# Designing a minibinder against a Streptomyces MmpS family protein

The target was an MmpS family membrane protein from Streptomyces.

Target sequence: MSLQTRRRSRGTLYLALGGLAVACLGFGGGLWAKDHTVWFKRLRGGNAWFLTYQGGAVGGQGQATAVRYRFNPDSFQPVHHIARLGRTPLPWSAHALVNTGEVARVEVAPDAHTVATCRILLDDVRVVAEGRSPAPGRPAVCQVTTSSTPEKWPR

Starting minibinder: SAHRSEAQLRLIREARAAVRRKLEELARERPGVRNVRELAKAIVREGKESQYLADLYGFIQGNFDLPPEDIVEVLEEVQELFREARRALAA

A model of the two together, with the target as the first chain:
């Protein structure tokens, strides 16, 4: 798929094309959101973040009885899902899409004798949330509210 | 992901090919970048991997009828490209 836009318009052409672009977005937005809005998202820049959730165990290896994490299956819709995993070896990781302005969250529920850890990473290198179980057998919970300015995300 | 139909596996292969072509297109459009490897280095230098991966997620979602877990799988190749770029920049 390609857009046939070779150069930016000048003066009066910008106004005419800008008016048409706004009309097309208003008319097509509701009908096209699921299938045909990729180029519109590209024009505005990113509206979601591709993050890494990690779960671990103090001592290196362990088992989680459950792992749950929040993600947005559709970068254009404000609908989130919770992925729910049963028994999962630790360390564990997964990638997930989280829309800008939404909460990224992971919960790692370990075996009774394990202290779990969690992390959320941006770009696979920057830890933007980190946590651990308050006691063996209790869940580790990590979350961050995303925004357009990741350098300002709370820890 | 264990019991995918042949049709779904074909869609995954097609999505991978489309992503490769999209990356080649982005590389051609960027001044000072000659190929996809140089594009990946530029993206990593700018700290924009997550943003590009999210944009590619939207591209796949908009062009292929794939569930989220398969879209993430398609993007594993791009994540490896970024890891290679990071290693190259560290050397």
């Amino acid at each position: 798929m390609s857009l046939q836009t070779r150069r930016r318009s000048r003066g009066t052409l910008y106004l005419a094309l800008g008016g048409l672009a706004v009309a097309c977005l208003g008319f097509g937005g509701g009908l096209w959101a699921k299938d045909h809005t990729v180029w519109f998202k590209r024009l505005r820049g990113g509206n979601a973040w591709f993050l890494t959730y990690q779960g671990g165990a103090v001592g290196g290896q362990g088992q989680a009885t459950a792992v749950r994490y929040r993600f947005n299956p559709d970068s254009f819709q404000p609908v989130h899902h919770i992925a729910r995993l049963g028994r999962t070896p630790l360390p564990w990781s997964a990638h997930a899409l989280v829309n800008t302005g939404e909460v990224a969250r992971v919960e790692v529920a370990p075996d009774a004798h394990t202290v779990a850890t969690c992390r959320i990473l941006l770009d696979d290198v920057r830890v933007v949330a980190e946590g651990r179980s308050p006691a063996p057998g209790r869940p580790a919970v990590c979350q961050v509210t995303t925004s357009s300015t990741p350098e300002k995300w709370p820890r | 992901s264990a019991h995918r139909s042949e049709a779904q596996l074909r869609l995954i292969r097609e999505a991978r090919a489309a992503v490769r072509r999209k990356l080649e297109e982005l590389a051609r459009e960027r001044p000072g970048v000659r190929n996809v490897r140089e594009l990946a280095k530029a993206i990593v230098r700018e700290g924009k991997e997550s943003q590009y991966l999210a944009d590619l997620y939207g591209f796949i979602q908009g062009n292929f009828d794939l569930p989220p877990e398969d879209i993430v799988e398609v993007l594993e190749e791009v994540q490896e490209l970024f890891r290679e770029a990071r290693r190259a920049l560290a050397a």

All structures and binding effects described here were predicted by computer, and none was measured in a laboratory.

## Design 1: Y57F

Y57F removed the hydroxyl from Tyr57, on the binder's helix 3, which hydrogen-bonded to the backbone of target Pro73 and lay against target Leu97. The variant's predicted affinity came out behind that of the incumbent, the best design so far. It could not be placed reliably on the target. Phenylalanine keeps the ring but cannot donate that bond, so the hydroxyl probably helped anchor the binder.

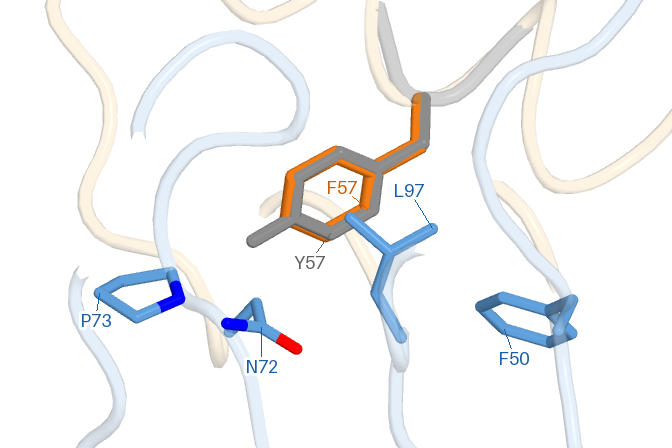
Y57F overlaid on the earlier pose, with the old side chain gray, the new one orange, and target Phe50, Asn72, Pro73 and Leu97 blue. These views use one predicted model apiece and draw its polar contacts as dashes; a bond that most other predictions lack is treated as absent in the text.

## Design 2: I60T

I60T put a smaller, polar residue at binder Ile60, on helix 3, which had no consistent contact with the target. The model estimated that it greatly diminished binding. No dependable pose emerged. Interface contacts did not explain this, though isoleucine may have supported the binder's own fold.

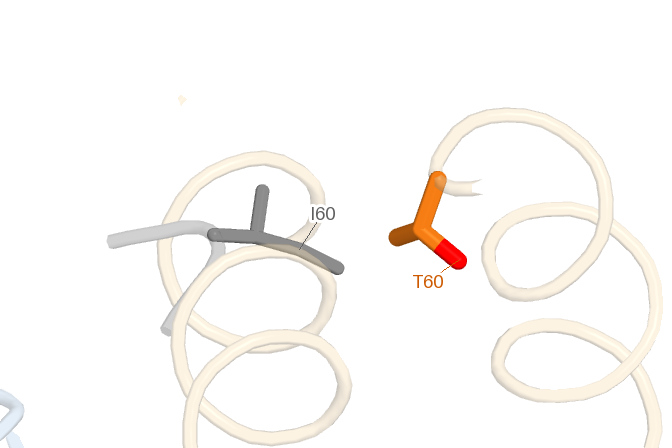
I60T overlaid on the earlier pose, with no target residue near enough to draw.

## Design 3: L53F and L75V

L53F enlarged binder Leu53 on helix 3, and L75V shortened binder Leu75 on helix 4; both leucines rested against target Phe50. The pair was predicted to be highly detrimental to binding, and the complex could not be modelled with confidence. Reshaping the surface that received the ring may have spoiled the fit, but neither substitution could be blamed alone.

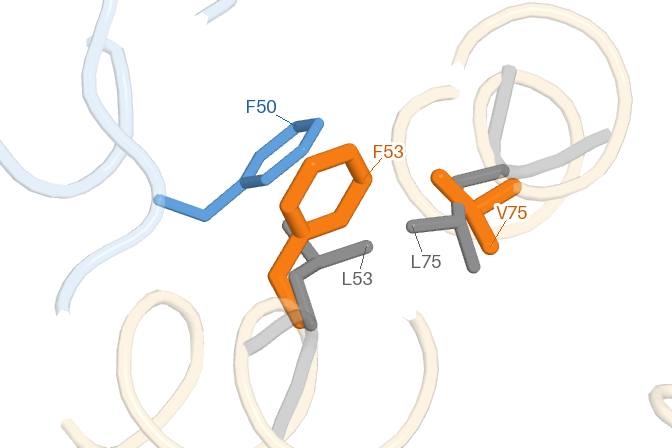
L53F and L75V overlaid on the earlier pose beside target Phe50.

## Design 4: N63F and Q79L

N63F replaced binder Asn63 on helix 3, which had no lasting target contact. Q79L replaced binder Gln79 on helix 4, which lay against target Phe50 and His95 and hydrogen-bonded to target His95 and Asp124. The predicted change in binding was a large increase, and this design became the incumbent.

Leu79 gave up the hydrogen bonds but stayed against both rings, while Phe63 made no consistent contact. A nonpolar side chain may have suited those rings better, since burying an amide costs its bonds to water. Phe63 could also have helped indirectly, so the credit remained shared.

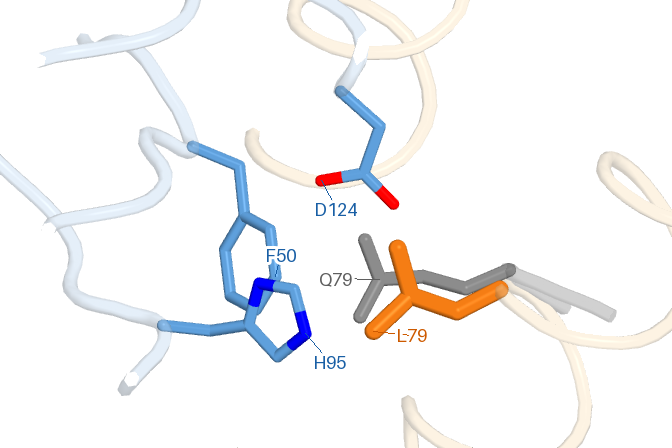
Q79L with target Phe50, His95 and Asp124.

## Design 5: L75M

L75M exchanged binder Leu75, which touched target Phe50, for a longer, unbranched residue. The variant's computed affinity fell far behind the incumbent's. Met75 only grazed the ring, suggesting that leucine's shape mattered as well as its hydrophobicity.

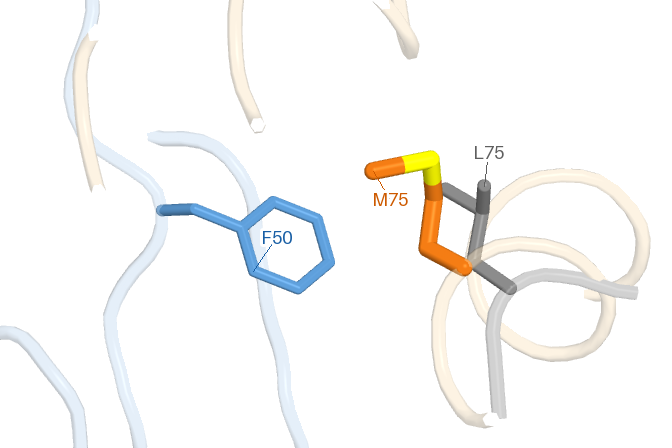
L75M beside target Phe50.

## Design 6: R83G

R83G removed the side chain of binder Arg83, on helix 4, which formed a salt bridge with target Asp124. The model estimated that this diminished binding. Gly83 had no consistent target contact. The lost charge pair was a likely cause, and glycine's flexibility may also have loosened the helix.

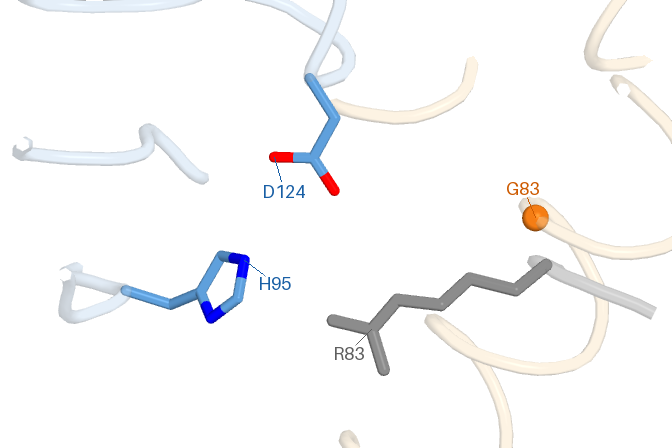
R83G with target His95 and Asp124.

## Design 7: E49A

E49A trimmed Glu49 on the binder's helix 3. This residue touched target Asp123 and hydrogen-bonded to it through the backbone, while holding a like charge close by. The substitution was predicted to be highly beneficial and joined N63F and Q79L in the incumbent.

Ala49 kept both the contact and the hydrogen bond, which needed no particular side chain. The gain most likely came from relieving repulsion between the carboxylates.

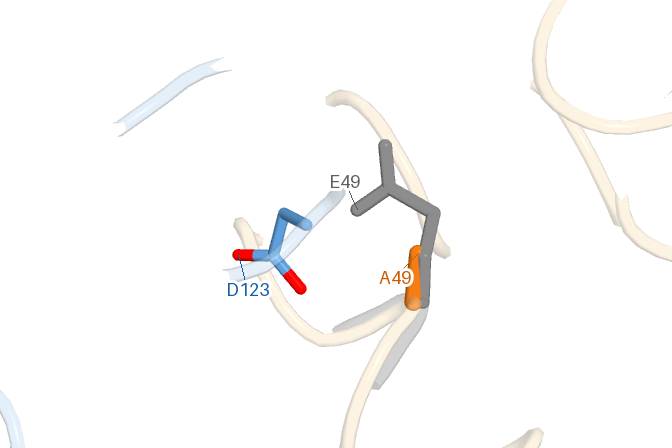
E49A beside target Asp123.

## Design 8: V72I

V72I added a methyl group to binder Val72, on helix 4, which lay against target Phe50. Predicted binding was essentially unchanged, so valine stayed. Ile72 touched target His95 as well as Phe50. The site apparently had room for the extra carbon but gained little from it.

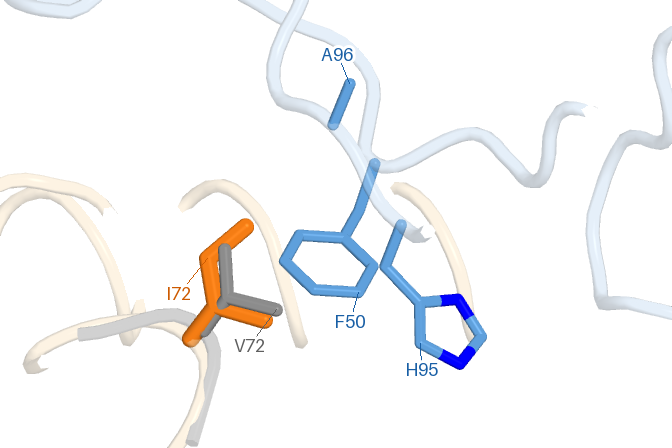
V72I with target Phe50, His95 and Ala96.

## Design 9: L53I and R86S

L53I altered the branching of binder Leu53, next to target Phe50. R86S shortened binder Arg86 on helix 4, which hydrogen-bonded to the backbone of target Asp123 and lay against target Val125. The variant's modelled affinity came out far behind the incumbent's.

Ile53 still met the ring, but Ser86 had no lasting contact. Binder Tyr57 also lost its packing against target Pro73, as did binder Pro68 against target Phe71. Either serine's short reach or isoleucine's shape could have been responsible.

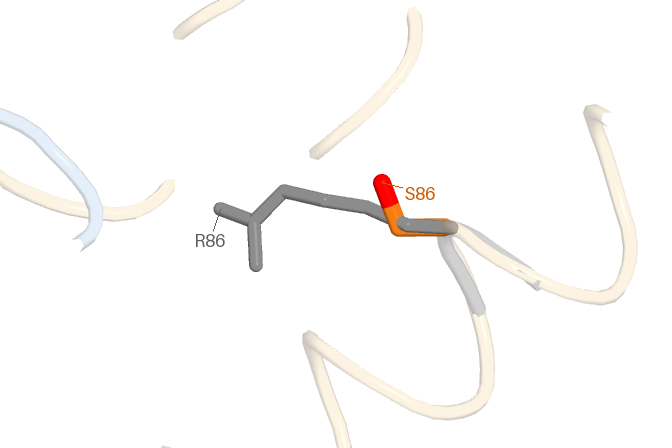
R86S, with the old binder overlaid on the new pose and no target residue near enough to draw.

## Design 10: D55Q

D55Q neutralized Asp55 on the binder's helix 3, which in the incumbent only brushed target Arg42 and Gly46. The model estimated no appreciable change in binding, and aspartate was retained. Gln55 rested against target Leu43 and hydrogen-bonded to its backbone. These new contacts may simply have offset the lost attraction to the arginine.

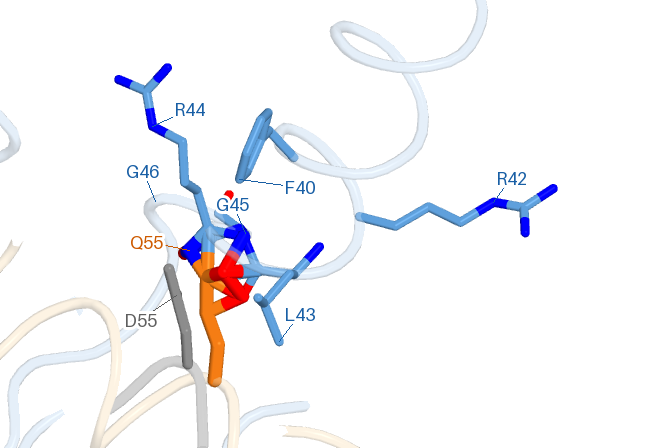
D55Q with target Phe40, Arg42, Leu43, Arg44, Gly45 and Gly46.

## Design 11: R83L

R83L made binder position 83 nonpolar. In the incumbent's model, Arg83 only lightly touched target His95 and Asp124. The substitution was predicted to be strongly detrimental to binding.

Leu83 made no consistent contact, although binder Arg86 gained packing against target Asp123. Leucine favors helices, so flexibility could not explain both this result and R83G. Their common feature was the loss of positive charge near the target's aspartates, which can matter even without close contact.

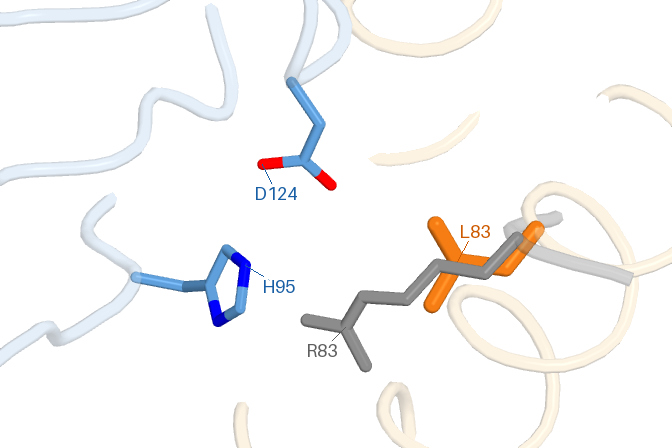
R83L with target His95 and Asp124.

## Design 12: Y57L

Y57L removed the ring and hydroxyl of binder Tyr57, which lay against target Phe50, Pro73 and Leu97 and hydrogen-bonded to the Pro73 backbone. The predicted change in binding was a large decrease.

Leu57 touched target Ala48 and Leu97. Binder Ala49 and Ser50 lost their backbone hydrogen bonds to target Asp123, and binder Gln61 lost its bond to target Asp74. New contacts from binder Asp55 to target Gly45 and binder Glu76 to target His95 did not compensate. Together with Y57F, this suggested that tyrosine's reach to the backbone helped align the wider interface.

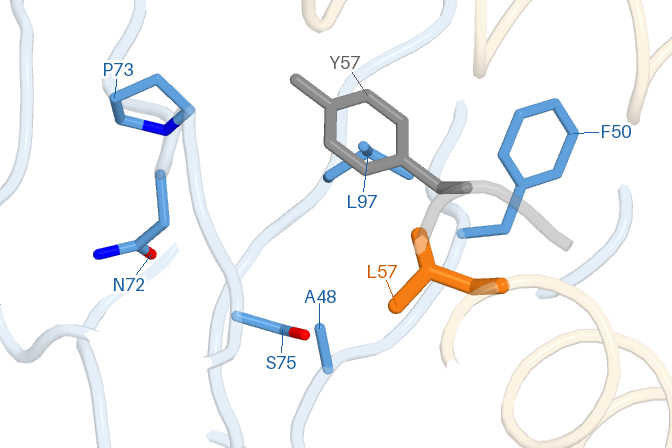
Y57L with target Ala48, Phe50, Asn72, Pro73, Ser75 and Leu97.

## Design 13: L26M

L26M changed Leu26 on the binder's helix 1, which had no regular target contact. The variant's computed affinity came out about even with the incumbent's, and leucine stayed. Met26 made a glancing contact with target Trp39, probably too little to matter.

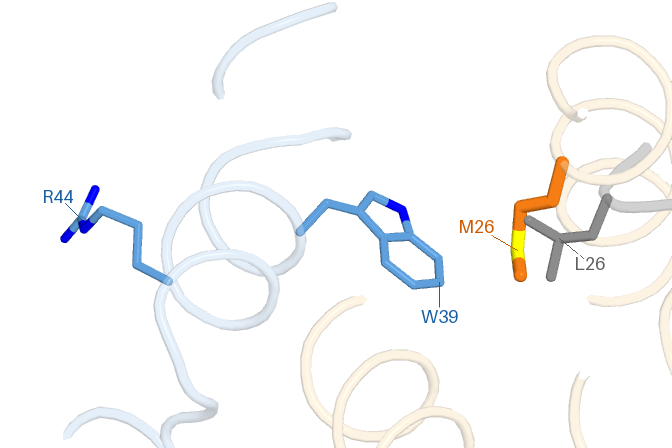
L26M with target Trp39 and Arg44.

## Design 14: A54G

A54G removed the methyl group of binder Ala54, on helix 3, which sat against target Ala48 and Trp49. The model estimated that this boosted binding, and the substitution was carried into the incumbent.

Gly54 only skimmed target Ala48, Phe50 and Leu97. Elsewhere, binder Gln51 gained contact with target Gly45, and binder Glu76 packed against and hydrogen-bonded to target His95, while binder Leu79 lost contact with target Phe50. Glycine usually destabilizes a helix, but here it may have let the helix settle more comfortably against the target's strand.

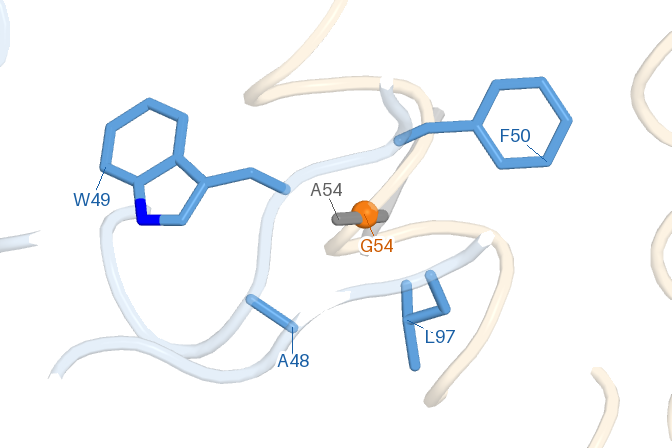
A54G with target Ala48, Trp49, Phe50 and Leu97.

## Design 15: D55V and R83H

D55V replaced binder Asp55, now resting against target Arg42, and R83H replaced binder Arg83, which formed a salt bridge with target Asp124. Together they were predicted to be very detrimental to binding.

Val55 touched target Leu43, while His83 touched and hydrogen-bonded to target Asp124. Binder Ser50 gained a hydrogen bond to target Asp123, and binder Gln51 left target Gly45. Histidine is mostly uncharged at neutral pH, so the result fitted the earlier losses at position 83, but valine's low helix propensity could also have contributed.

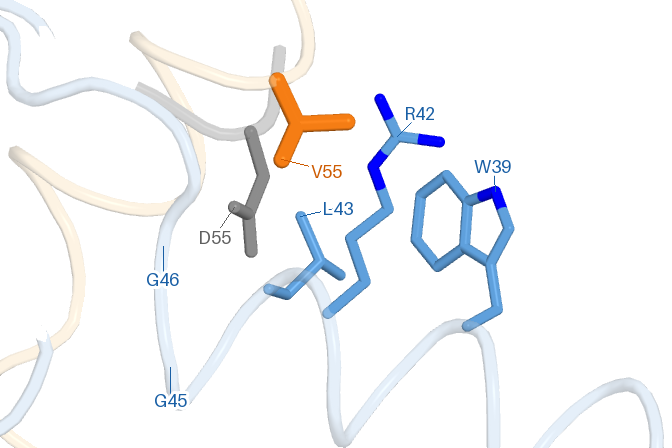
D55V with target Trp39, Arg42, Leu43, Gly45 and Gly46.

## Design 16: Q61H

Q61H placed a ring at binder Gln61, on helix 3, which hydrogen-bonded to target Asp74 and Ser75 and lay against target Asp74 and Phe76. The predicted change in binding was a decrease.

His61 kept only the packing against Asp74. Binder Gln51 and Asp55 lost contact with target Gly45 and Arg42, respectively, and binder Glu76 lost its bond to target His95. A rigid ring probably could not match the flexible amide's bonding geometry along this loop.

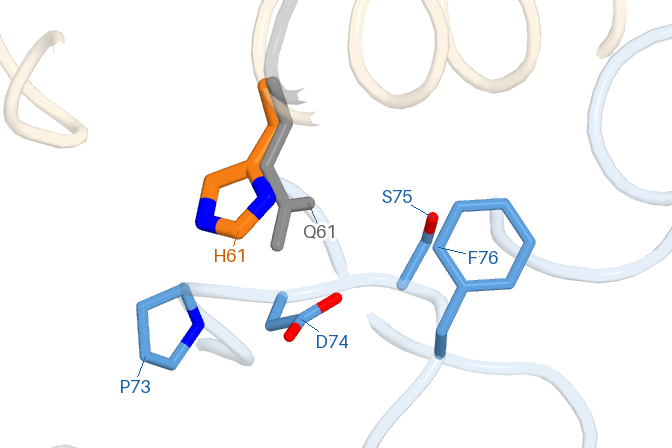
Q61H with target Pro73, Asp74, Ser75 and Phe76.

## Design 17: L53I

L53I, this time alone, moved the branch point of binder Leu53, which rested against target Phe50. The variant's predicted affinity came out far behind the incumbent's.

Ile53 still touched the ring, but the pose shifted. Binder Leu79 regained target Phe50, while binder Gln51, Asp55 and Val72 lost target Gly45, Arg42 and His95, respectively. Branching next to the backbone apparently changed how the binder seated. L53I might therefore have accounted for the loss in design 9, leaving the effect of R86S unresolved.

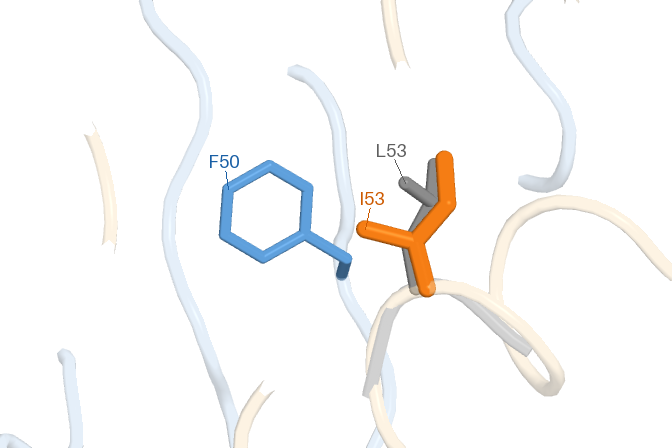
L53I beside target Phe50.

## Design 18: P68N and L75E

P68N replaced binder Pro68 on helix 4, which touched target Pro73, and L75E put a charge at binder Leu75, against target Phe50. The model estimated that the pair sharply diminished binding, so the incumbent stood.

Asn68 touched target Phe71 and Pro73, and Glu75 still met target Phe50, but binder Tyr57 lost its packing against Pro73. Burying a carboxylate against a nonpolar ring was a plausible cost, although the loss of proline's rigidity could not be excluded.

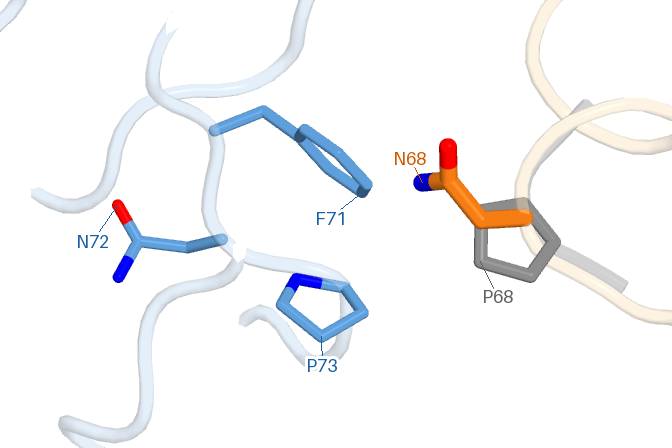
P68N with target Phe71, Asn72 and Pro73.

## The best design

Design 14 was the best overall, carrying E49A, A54G, N63F and Q79L. Its interface was modelled with confidence, and its predicted binding was far stronger than the starting design's.

Final sequence: SAHRSEAQLRLIREARAAVRRKLEELARERPGVRNVRELAKAIVREGKASQYLGDLYGFIQGFFDLPPEDIVEVLEEVLELFREARRALAA

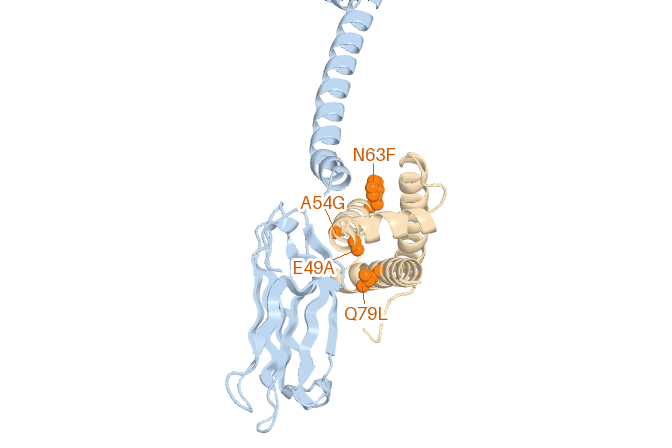
The whole final complex, with the target pale blue, the binder pale orange, and side chains that differ from the start shown as orange spheres.

## What this target wants from a binder

The predictions favored a closely fitted nonpolar surface around target Phe50 and His95, built from binder helices 3 and 4. Leucine was preferred at binder positions 53 and 75, where even isoleucine and methionine, respectively, were costly. Position 72 accepted valine or isoleucine. Leu79 was favored in combination with Phe63, and glycine was preferred to alanine at position 54, against the target's strand.

At the target loop from Pro73 to Phe76, the predictions favored precise hydrogen bonding by binder Tyr57 and Gln61. Near target Asp123 and Asp124, they favored a small neutral residue at binder position 49 and arginine at 83. Binder Ser50 and Arg86 also bonded to this region, though neither was tested alone. Binder positions 26 and 55 tolerated methionine and glutamine, respectively, without predicted gain.

The models argued against placing an acid beside target Asp123, removing the positive charge near target Asp124, or reshaping the leucines against target Phe50. They also disfavored threonine at binder Ile60, a reminder that a residue could matter without touching the target.